User: The target is a bacterial ASCH domain-containing protein.

Target sequence: MVAYNFKKQFVPLIEAGLKRQTIRAPRKRHTKPGEAIQLYTGMRTRACRKLVNPDPICISVEPLLMNDELGIKLDDRWLSQNALETLAVADGFSDWESCSRFFETVHGLPFQGVLIKWEPQEDNQ

Starting minibinder sequence: MSPEFRLFLEMERFVARALQNGISEDDAASDVLDEFGVTAEEYGRIYEAYAPRFESREELFRYADQ

A model of the two together, with the target as the first chain:
């Protein structure tokens, strides 16, 4: 199972089920649809803990390009302004402007990576 | 060198290589779990035991290469 570490600002949104996606740069291996994923905060500290139990299931992994002038391209198409703002809020930001500033600071723009979405598993077993 | 410190050193070498390839620190740290077959709790303990002894990854590598 692939693990993902989250900054403190996203923790309440993930725990509340309001953030069910993450945008990530390329790495050795990302998750794939149907695979359980581990969501952590505080990696490399004694405060490290899992955010969602049971582990949620990846439902999609889409190629993503982020450009400060053009917005976000998913697969082969650029998002409309409304879709762009909706995605930014779903990713845990106030709006696209805040989202783009975060990614510019952390990765630089243009940014190429993936959009990963998950769905919670039922905690009835 | 203790086996646990050697493990920490290899984890830090893995992270350094990941960073050179444009992987974020957070993603590199998460990749350690799968690469080394450790739990997040084990990684957190190992990291806190050894990382504070050095001011940087570069200092760690210099120490290990003596």
């Amino acid at each position: 199972m692939v693990a993902y570490n989250f900054k403190k600002q996203f923790v309440p949104l993930i725990e509340a089920g309001l953030k069910r996606q993450t945008i990530r740069a390329p790495r050795k291996r990302h998750t794939k649809p149907g695979e359980a994923i581990q969501l952590y905060t505080g990696m490399r500290t004694r405060a490290c803990r899992k955010l969602v139990n049971p582990d949620p299931i990846c439902i999609s992994v889409e190629p993503l390009l982020m450009n400060d002038e053009l917005g976000i391209k998913l697969d082969d198409r650029w998002l409309s302004q409304n879709a762009l703002e909706t995605l930014a809020v779903a990713d845990g930001f106030s709006d696209w402007e805040s989202c783009s500033r975060f990614f510019e600071t952390v990765h630089g723009l243009p940014f190429q990576g993936v959009l990963i979405k998950w769905e919670p598993q039922e905690d009835n077993q | 060198m203790s086996p646990e410190f050697r493990l920490f050193l290899e984890m830090e070498r893995f992270v350094a290589r990941a960073l050179q390839n444009g992987i974020s620190e957070d993603d590199a740290a998460s990749d350690v779990l799968d690469e080394f077959g450790v739990t997040a709790e084990e990684y957190g303990r190992i990291y806190e035991a050894y990382a504070p002894r050095f001011e940087s990854r570069e200092e760690l590598f210099r120490y290990a290469d003596q």

Expert: All structures and binding outcomes here are computed predictions, and none has been measured.

User: What happens with E to N at position 25 and R to N at position 57 of the binder?

Expert: The pair is predicted to be neutral, so the starting design remains the running best. Binder E25 forms a salt bridge with target R44, whereas N25 makes a hydrogen bond. That loss may be offset because N57 removes a positive charge near the same arginine, and binder E12 gains a salt bridge to it.

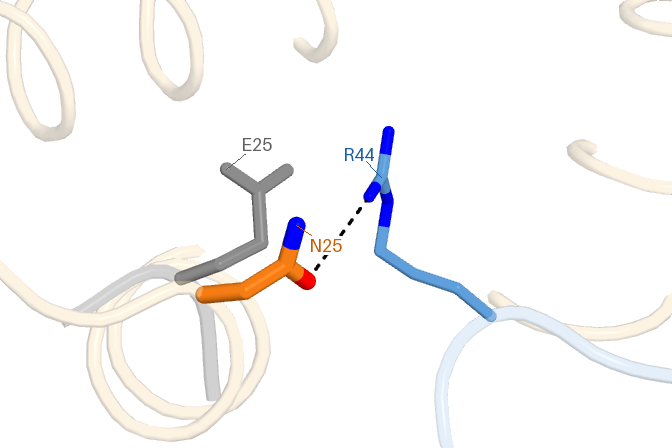
E to N at position 25 beside target R44, with the old side chain gray, the new one orange and the target blue. Here and below, any dashes link polar atoms that lie close in one sampled model; the text goes by what most predictions agree on, which may be fewer bonds.

User: What about D to H at position 31 with E to D at position 35?

Expert: This variant is predicted to bind worse. Binder D31 and E35 pair with target R27 and K28, respectively. Histidine gives up one negative charge and aspartate shortens the reach of the other, a plausible cause, although the variant cannot be placed reliably on the target.

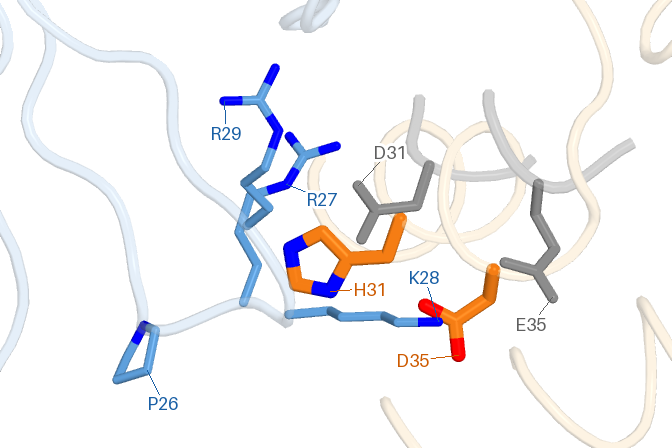
D to H at position 31 and E to D at position 35, near target R27 and K28.

User: And E to V at position 25 with Y to R at position 43?

Expert: Predicted binding is weaker. Binder E25 pairs with target R44, while binder Y43 lies against target M43 and R44. The new arrangement is uncertain, but removing an acid and adding a positive charge beside an arginine could both be costly.

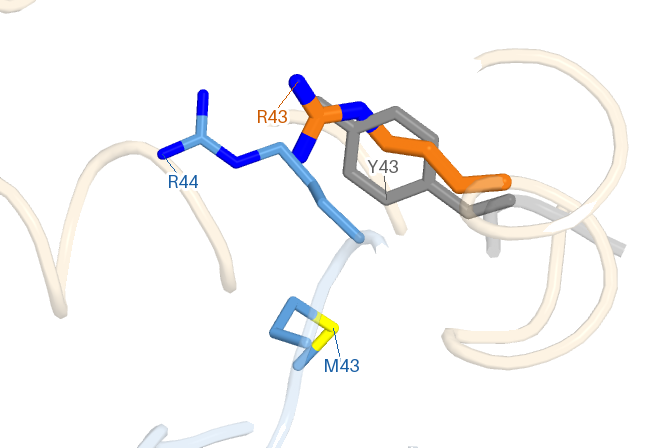
Y to R at position 43, overlaid on the earlier pose beside target M43 and R44.

User: How does D to A at position 34 fare with G to A at position 44?

Expert: Predicted binding is about the same, and neither replacement is kept. Binder position 34 loses a faint contact with target M1, while the methyl group of binder A44 settles against target R44, which glycine only grazes. These changes may be unimportant or may cancel.

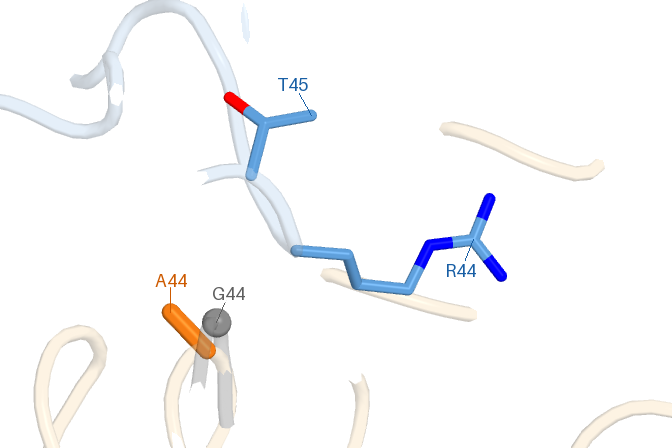
G to A at position 44, beside target R44 and T45.

User: What about E to Q at position 25 with G to E at position 44?

Expert: The variant is expected to be a weaker binder. Glutamine lacks the charge that binder E25 offers target R44, and glutamate adds bulk where binder G44 approaches target R44 and T45. With no dependable model of the complex, either explanation is tentative.

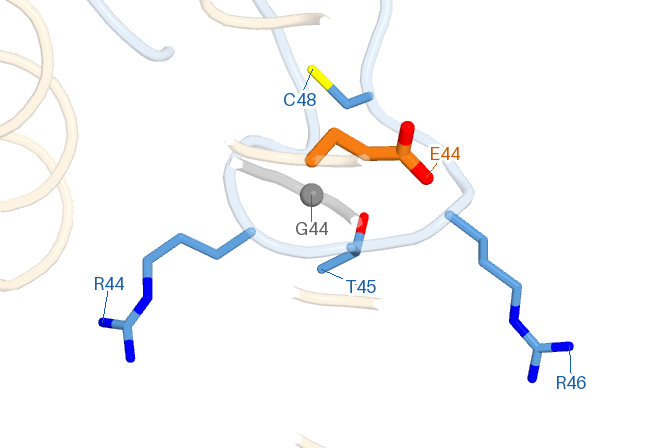
G to E at position 44, with target R44, T45, R46 and C48.

User: What comes of D to L at position 27 and E to D at position 48?

Expert: Together they are predicted to weaken binding. Binder D27 forms salt bridges with target R24 and R27, which leucine cannot do. Binder E48 engages both the side chain and backbone of target R46, perhaps beyond the reach of aspartate. The new contacts are unresolved.

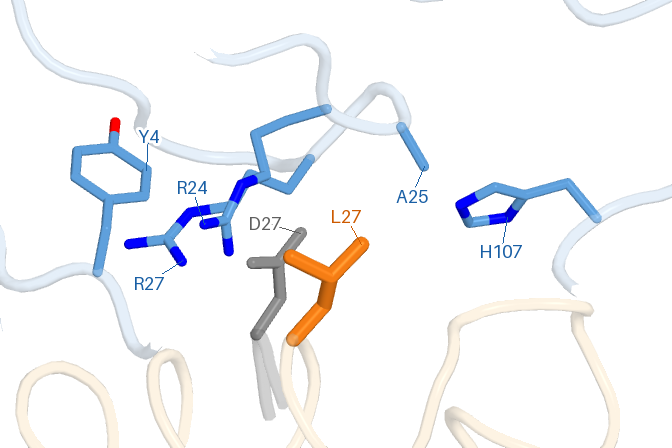
D to L at position 27, among target Y4, R24, R27 and H107.

User: And I to W at position 23 with D to T at position 26?

Expert: This variant is predicted to bind better and becomes the running best. In a binder loop, I23 rests against target R27, while W23 spans target R27 and K28. A broad aromatic ring suits such long, positively charged side chains. Binder T26 only brushes target N5, giving up aspartate's hydrogen bond there and its salt bridge to target K7, while binder L33 gains contact with target Y40. Tryptophan seems the likelier contributor, but this pair does not isolate it.

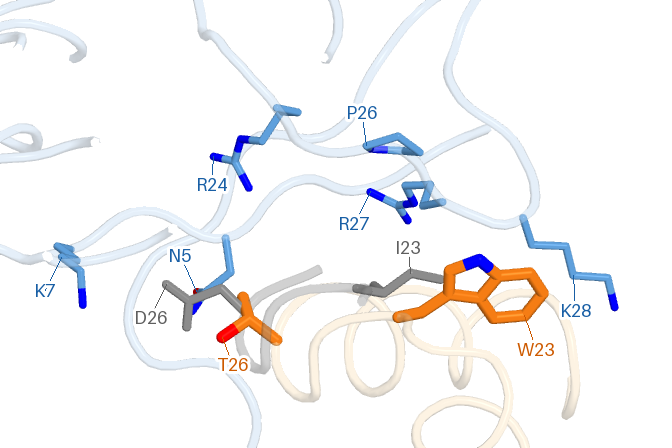
I to W at position 23 and D to T at position 26, with target N5, K7, R27 and K28.

User: What about W to I at position 23 with S to A at position 30?

Expert: The combination is predicted to be deleterious. Binder I23 only skims target P26 and R27, and binder D27 loses its salt bridge to that arginine. Binder position 30 shifts from target A3 to Y4. Other contacts rearrange too, but the gains apparently fail to cover the losses.

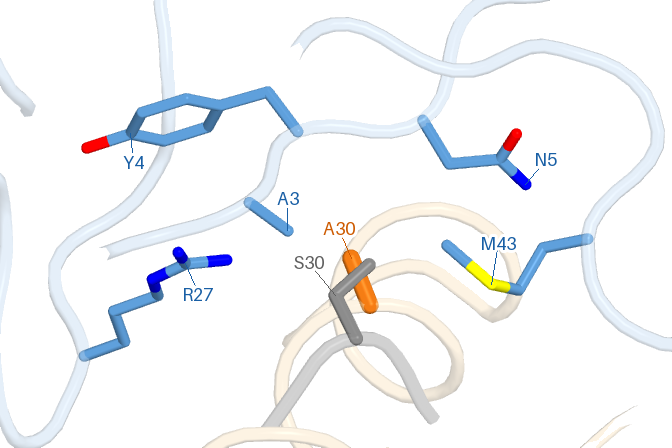
S to A at position 30, near target A3, Y4 and M43.

User: And W to I at position 23 alone?

Expert: Predicted binding is far weaker, so binder W23 stays. Without the ring lying against target R27 and K28, the binder has no convincing placement. This single replacement shows how much the prediction depends on tryptophan in this design.

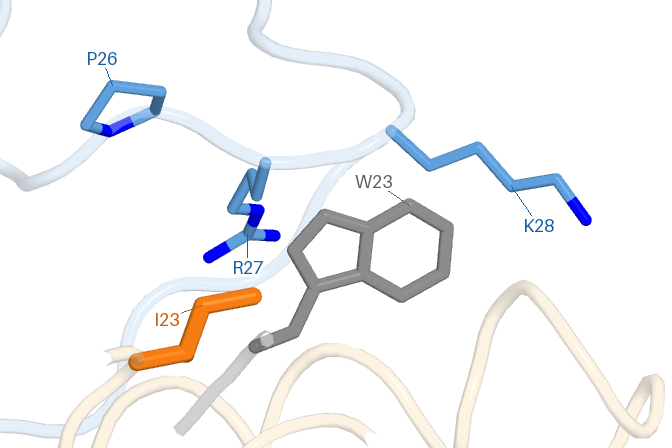
W to I at position 23, beside target P26, R27 and K28.

User: How about D to E at position 27 with E to K at position 48?

Expert: This is expected to be a much weaker binder. Binder E27 keeps the charge that pairs with target R24 and R27 but lengthens the side chain, while binder K48 reverses the charge facing target R46. Repulsion is plausible, though the geometry is uncertain and the effects cannot be separated.

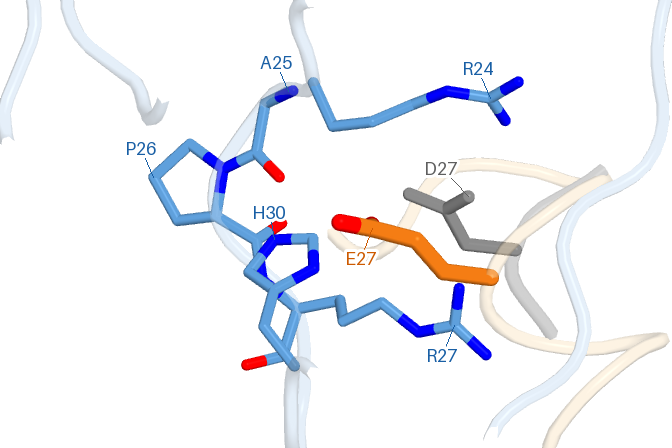
D to E at position 27, overlaid on the earlier pose near target R24 and R27.

User: What does E to D at position 48 do by itself?

Expert: It is predicted to weaken binding greatly. Binder E48 lies along target T45 and R46, making a salt bridge to the arginine and a hydrogen bond to its backbone. Aspartate is just one methylene shorter, yet no reliable complex emerges, suggesting that charge without reach is insufficient.

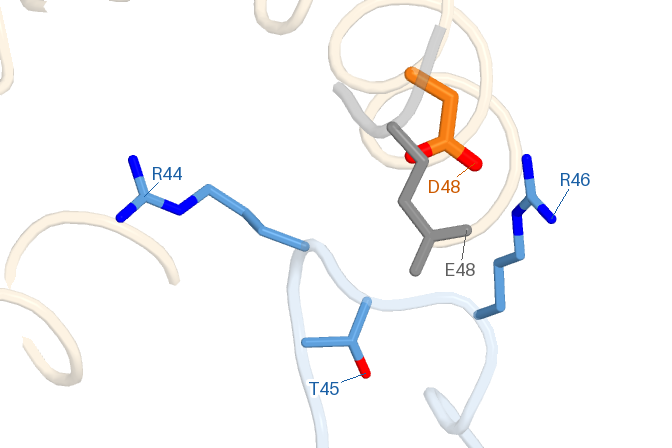
E to D at position 48, with target R44, T45 and R46.

User: And D to K at position 31 with E to Q at position 35?

Expert: The variant is predicted to bind far worse. The binder acid paired with target R27 becomes positive, and the one near target K28 becomes neutral. Its contacts cannot be assigned with confidence, but both variants at these positions suggest that this basic loop favors well-placed acids.

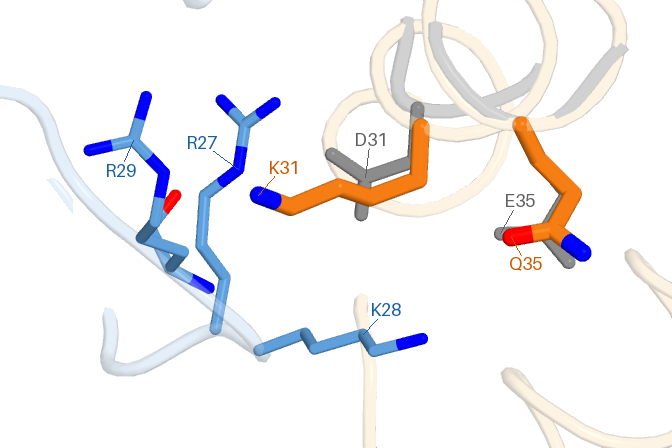
D to K at position 31 and E to Q at position 35, overlaid on the earlier pose near target R27 and K28.

User: What happens with L to R at position 19 and A to E at position 49?

Expert: They are predicted to strengthen binding, and both enter the running best. Binder A49 has no lasting target contact, whereas E49 forms a salt bridge from the third helix to target R46. That may explain the gain. Neither residue at binder position 19 steadily touches the target, though an indirect contribution remains possible.

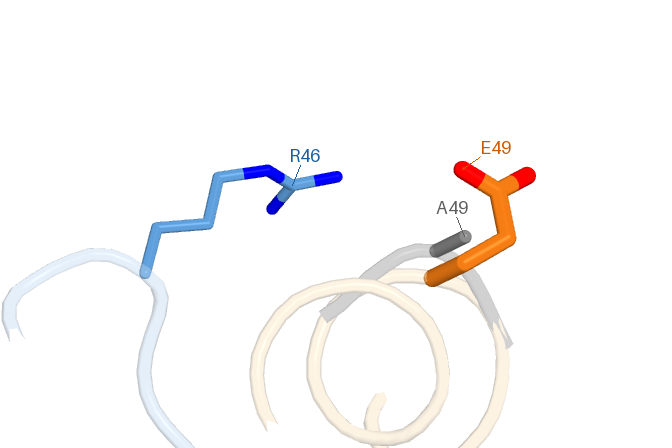
A to E at position 49, beside target R46.

User: What about S to W at position 30 with D to Y at position 34?

Expert: The pair is predicted to be strongly deleterious. Binder S30 sits against target A3, and in the running best binder D34 hydrogen-bonds to the backbone of target M1. Large rings may crowd this face of the second helix, although the resulting structure is too uncertain to confirm it.

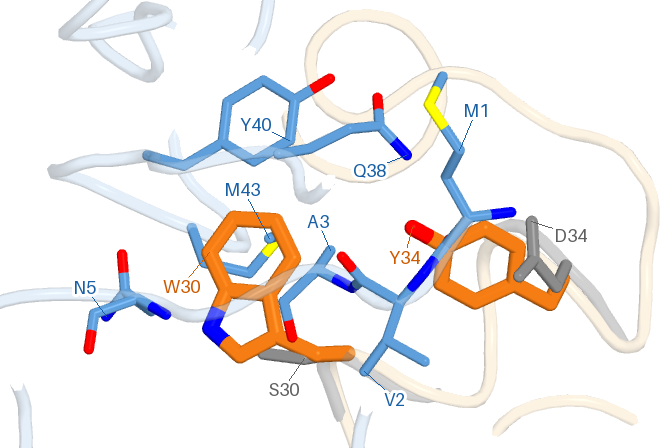
S to W at position 30 and D to Y at position 34, overlaid on the earlier pose near target M1, A3 and Y40.

User: And A to Y at position 29 with S to L at position 30?

Expert: Predicted binding is much weaker. The small binder residues A29 and S30 fit against target R44 and A3, respectively. Their larger replacements yield no trustworthy placement, perhaps because they hold the helix away from the target.

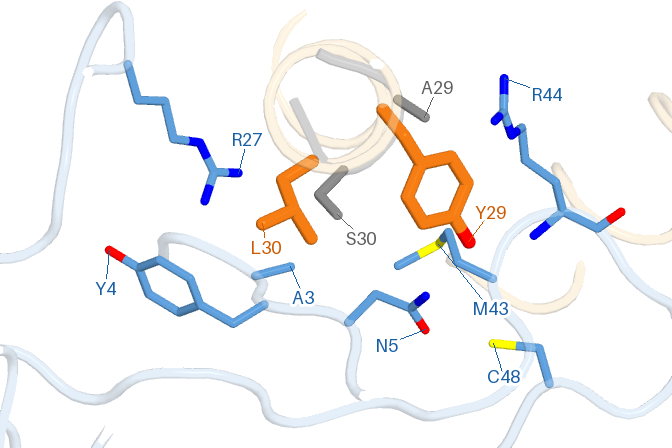
A to Y at position 29 and S to L at position 30, overlaid on the earlier pose near target A3, M43 and R44.

User: How does S to T at position 24 fare?

Expert: It is predicted to be beneficial and joins the running best. Binder S24, in the loop, makes no consistent target contact, while T24 lightly touches target A25 and H107. The added methyl group might steady the loop, but such faint contacts do not fully explain the gain.

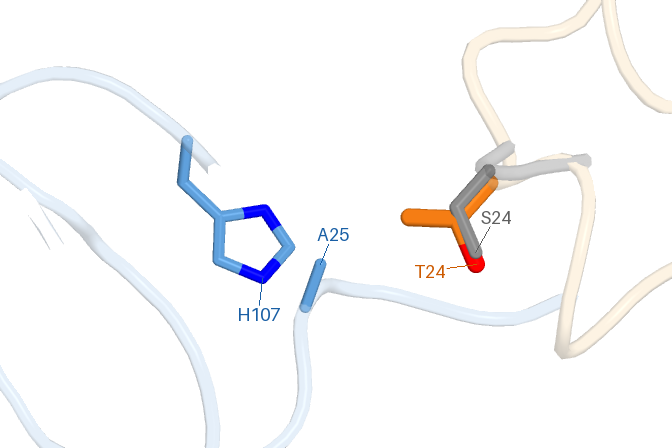
S to T at position 24, with target A25 and H107.

User: What about W to I at position 23 with T to E at position 26?

Expert: This variant is predicted to bind worse. Binder E26 rests against target N5 and hydrogen-bonds to it, where threonine makes only glancing contact. Binder I23 still meets target R27 and K28, but binder D27 loses a backbone hydrogen bond with target R27. Losing the ring is the likelier cause, given its earlier effect alone.

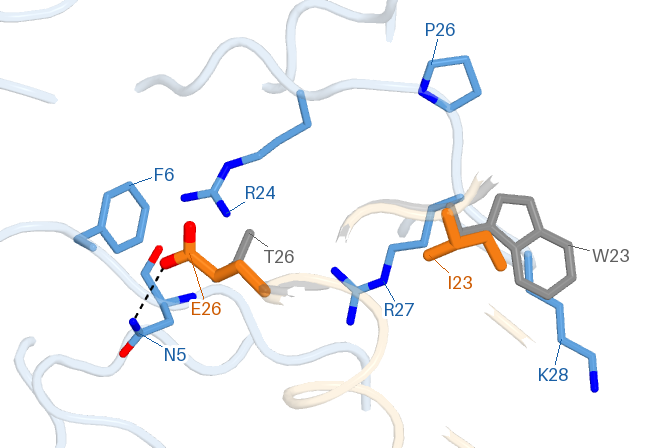
W to I at position 23 and T to E at position 26, with target N5, R27 and K28.

User: And A to S at position 18 with T to E at position 26?

Expert: Predicted binding is essentially unchanged, so the running best stands. Binder position 18 has no steady target contact either way, and binder E26 again hydrogen-bonds to target N5. Binder W23 gains contact with target P26, and binder E49 regains its apparently variable bridge to target R46. These added contacts bring no clear predicted benefit.

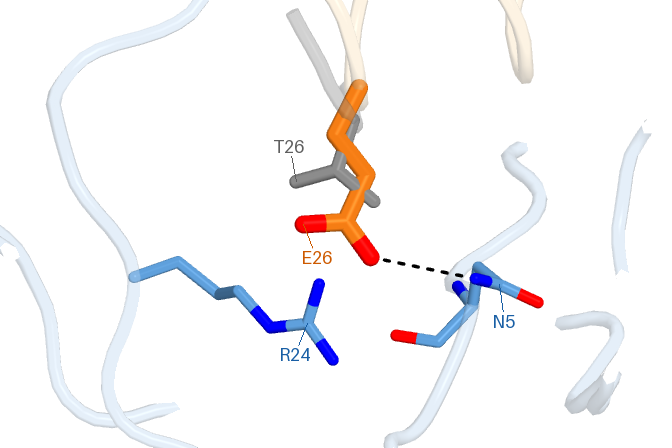
T to E at position 26, beside target N5 and R24.

User: What about A to S at position 18 with S to A at position 30?

Expert: This is expected to be a stronger binder, and it becomes the running best. Binder A30 keeps serine's contact with target A3 and adds target M43, while binder L33 loses its contact with that methionine. A small nonpolar side chain plausibly suits this hydrophobic spot. Binder S18 still makes no steady contact, making alanine the likelier contributor, though neither is tested alone.

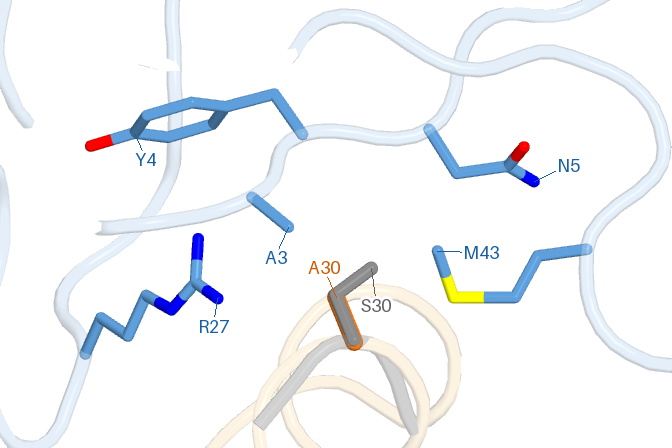
S to A at position 30, among target A3, Y4, N5 and M43.

User: Which design is best overall?

Expert: That last variant, which is predicted to bind far better than the start and has a confidently modelled interface. It carries the new binder residues S18, R19, W23, T24, T26, A30 and E49.

Final sequence: MSPEFRLFLEMERFVARSRQNGWTETDAAADVLDEFGVTAEEYGRIYEEYAPRFESREELFRYADQ

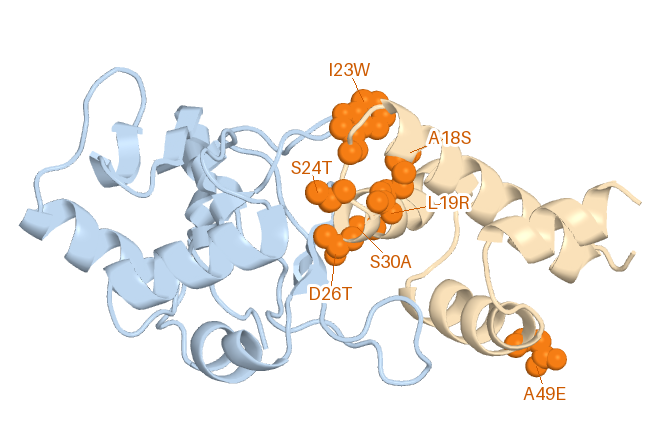
The final complex, with the target pale blue, the binder pale orange and side chains that differ from the start as orange spheres.

User: What does this target want from a binder?

Expert: The predictions favor acids facing its arginines: binder D27 at target R24 and R27, binder D31 at target R27, and binder E48 at target R46, where glutamate's length appears crucial. Binder E49 may help nearby. Binder E25 pairs with target R44, although asparagine is tolerated there when binder R57 is also replaced.

They also favor aromatic surfaces along the target's long side chains, with binder W23 against target R27 and K28, and binder Y43 and Y47 around target R44. Binder L33 and A40 supply nonpolar contact with target Y40. Small residues suit binder positions 29 and 30, and threonine is preferred to serine at 24.

The changes to avoid in the binder are clearest for isoleucine at 23 and aspartate at 48. Paired replacements also argue against bulk at 29 and 30, disturbing D27, and positive charge at 31, 43 or 48, all of which appear in variants with weaker predicted binding.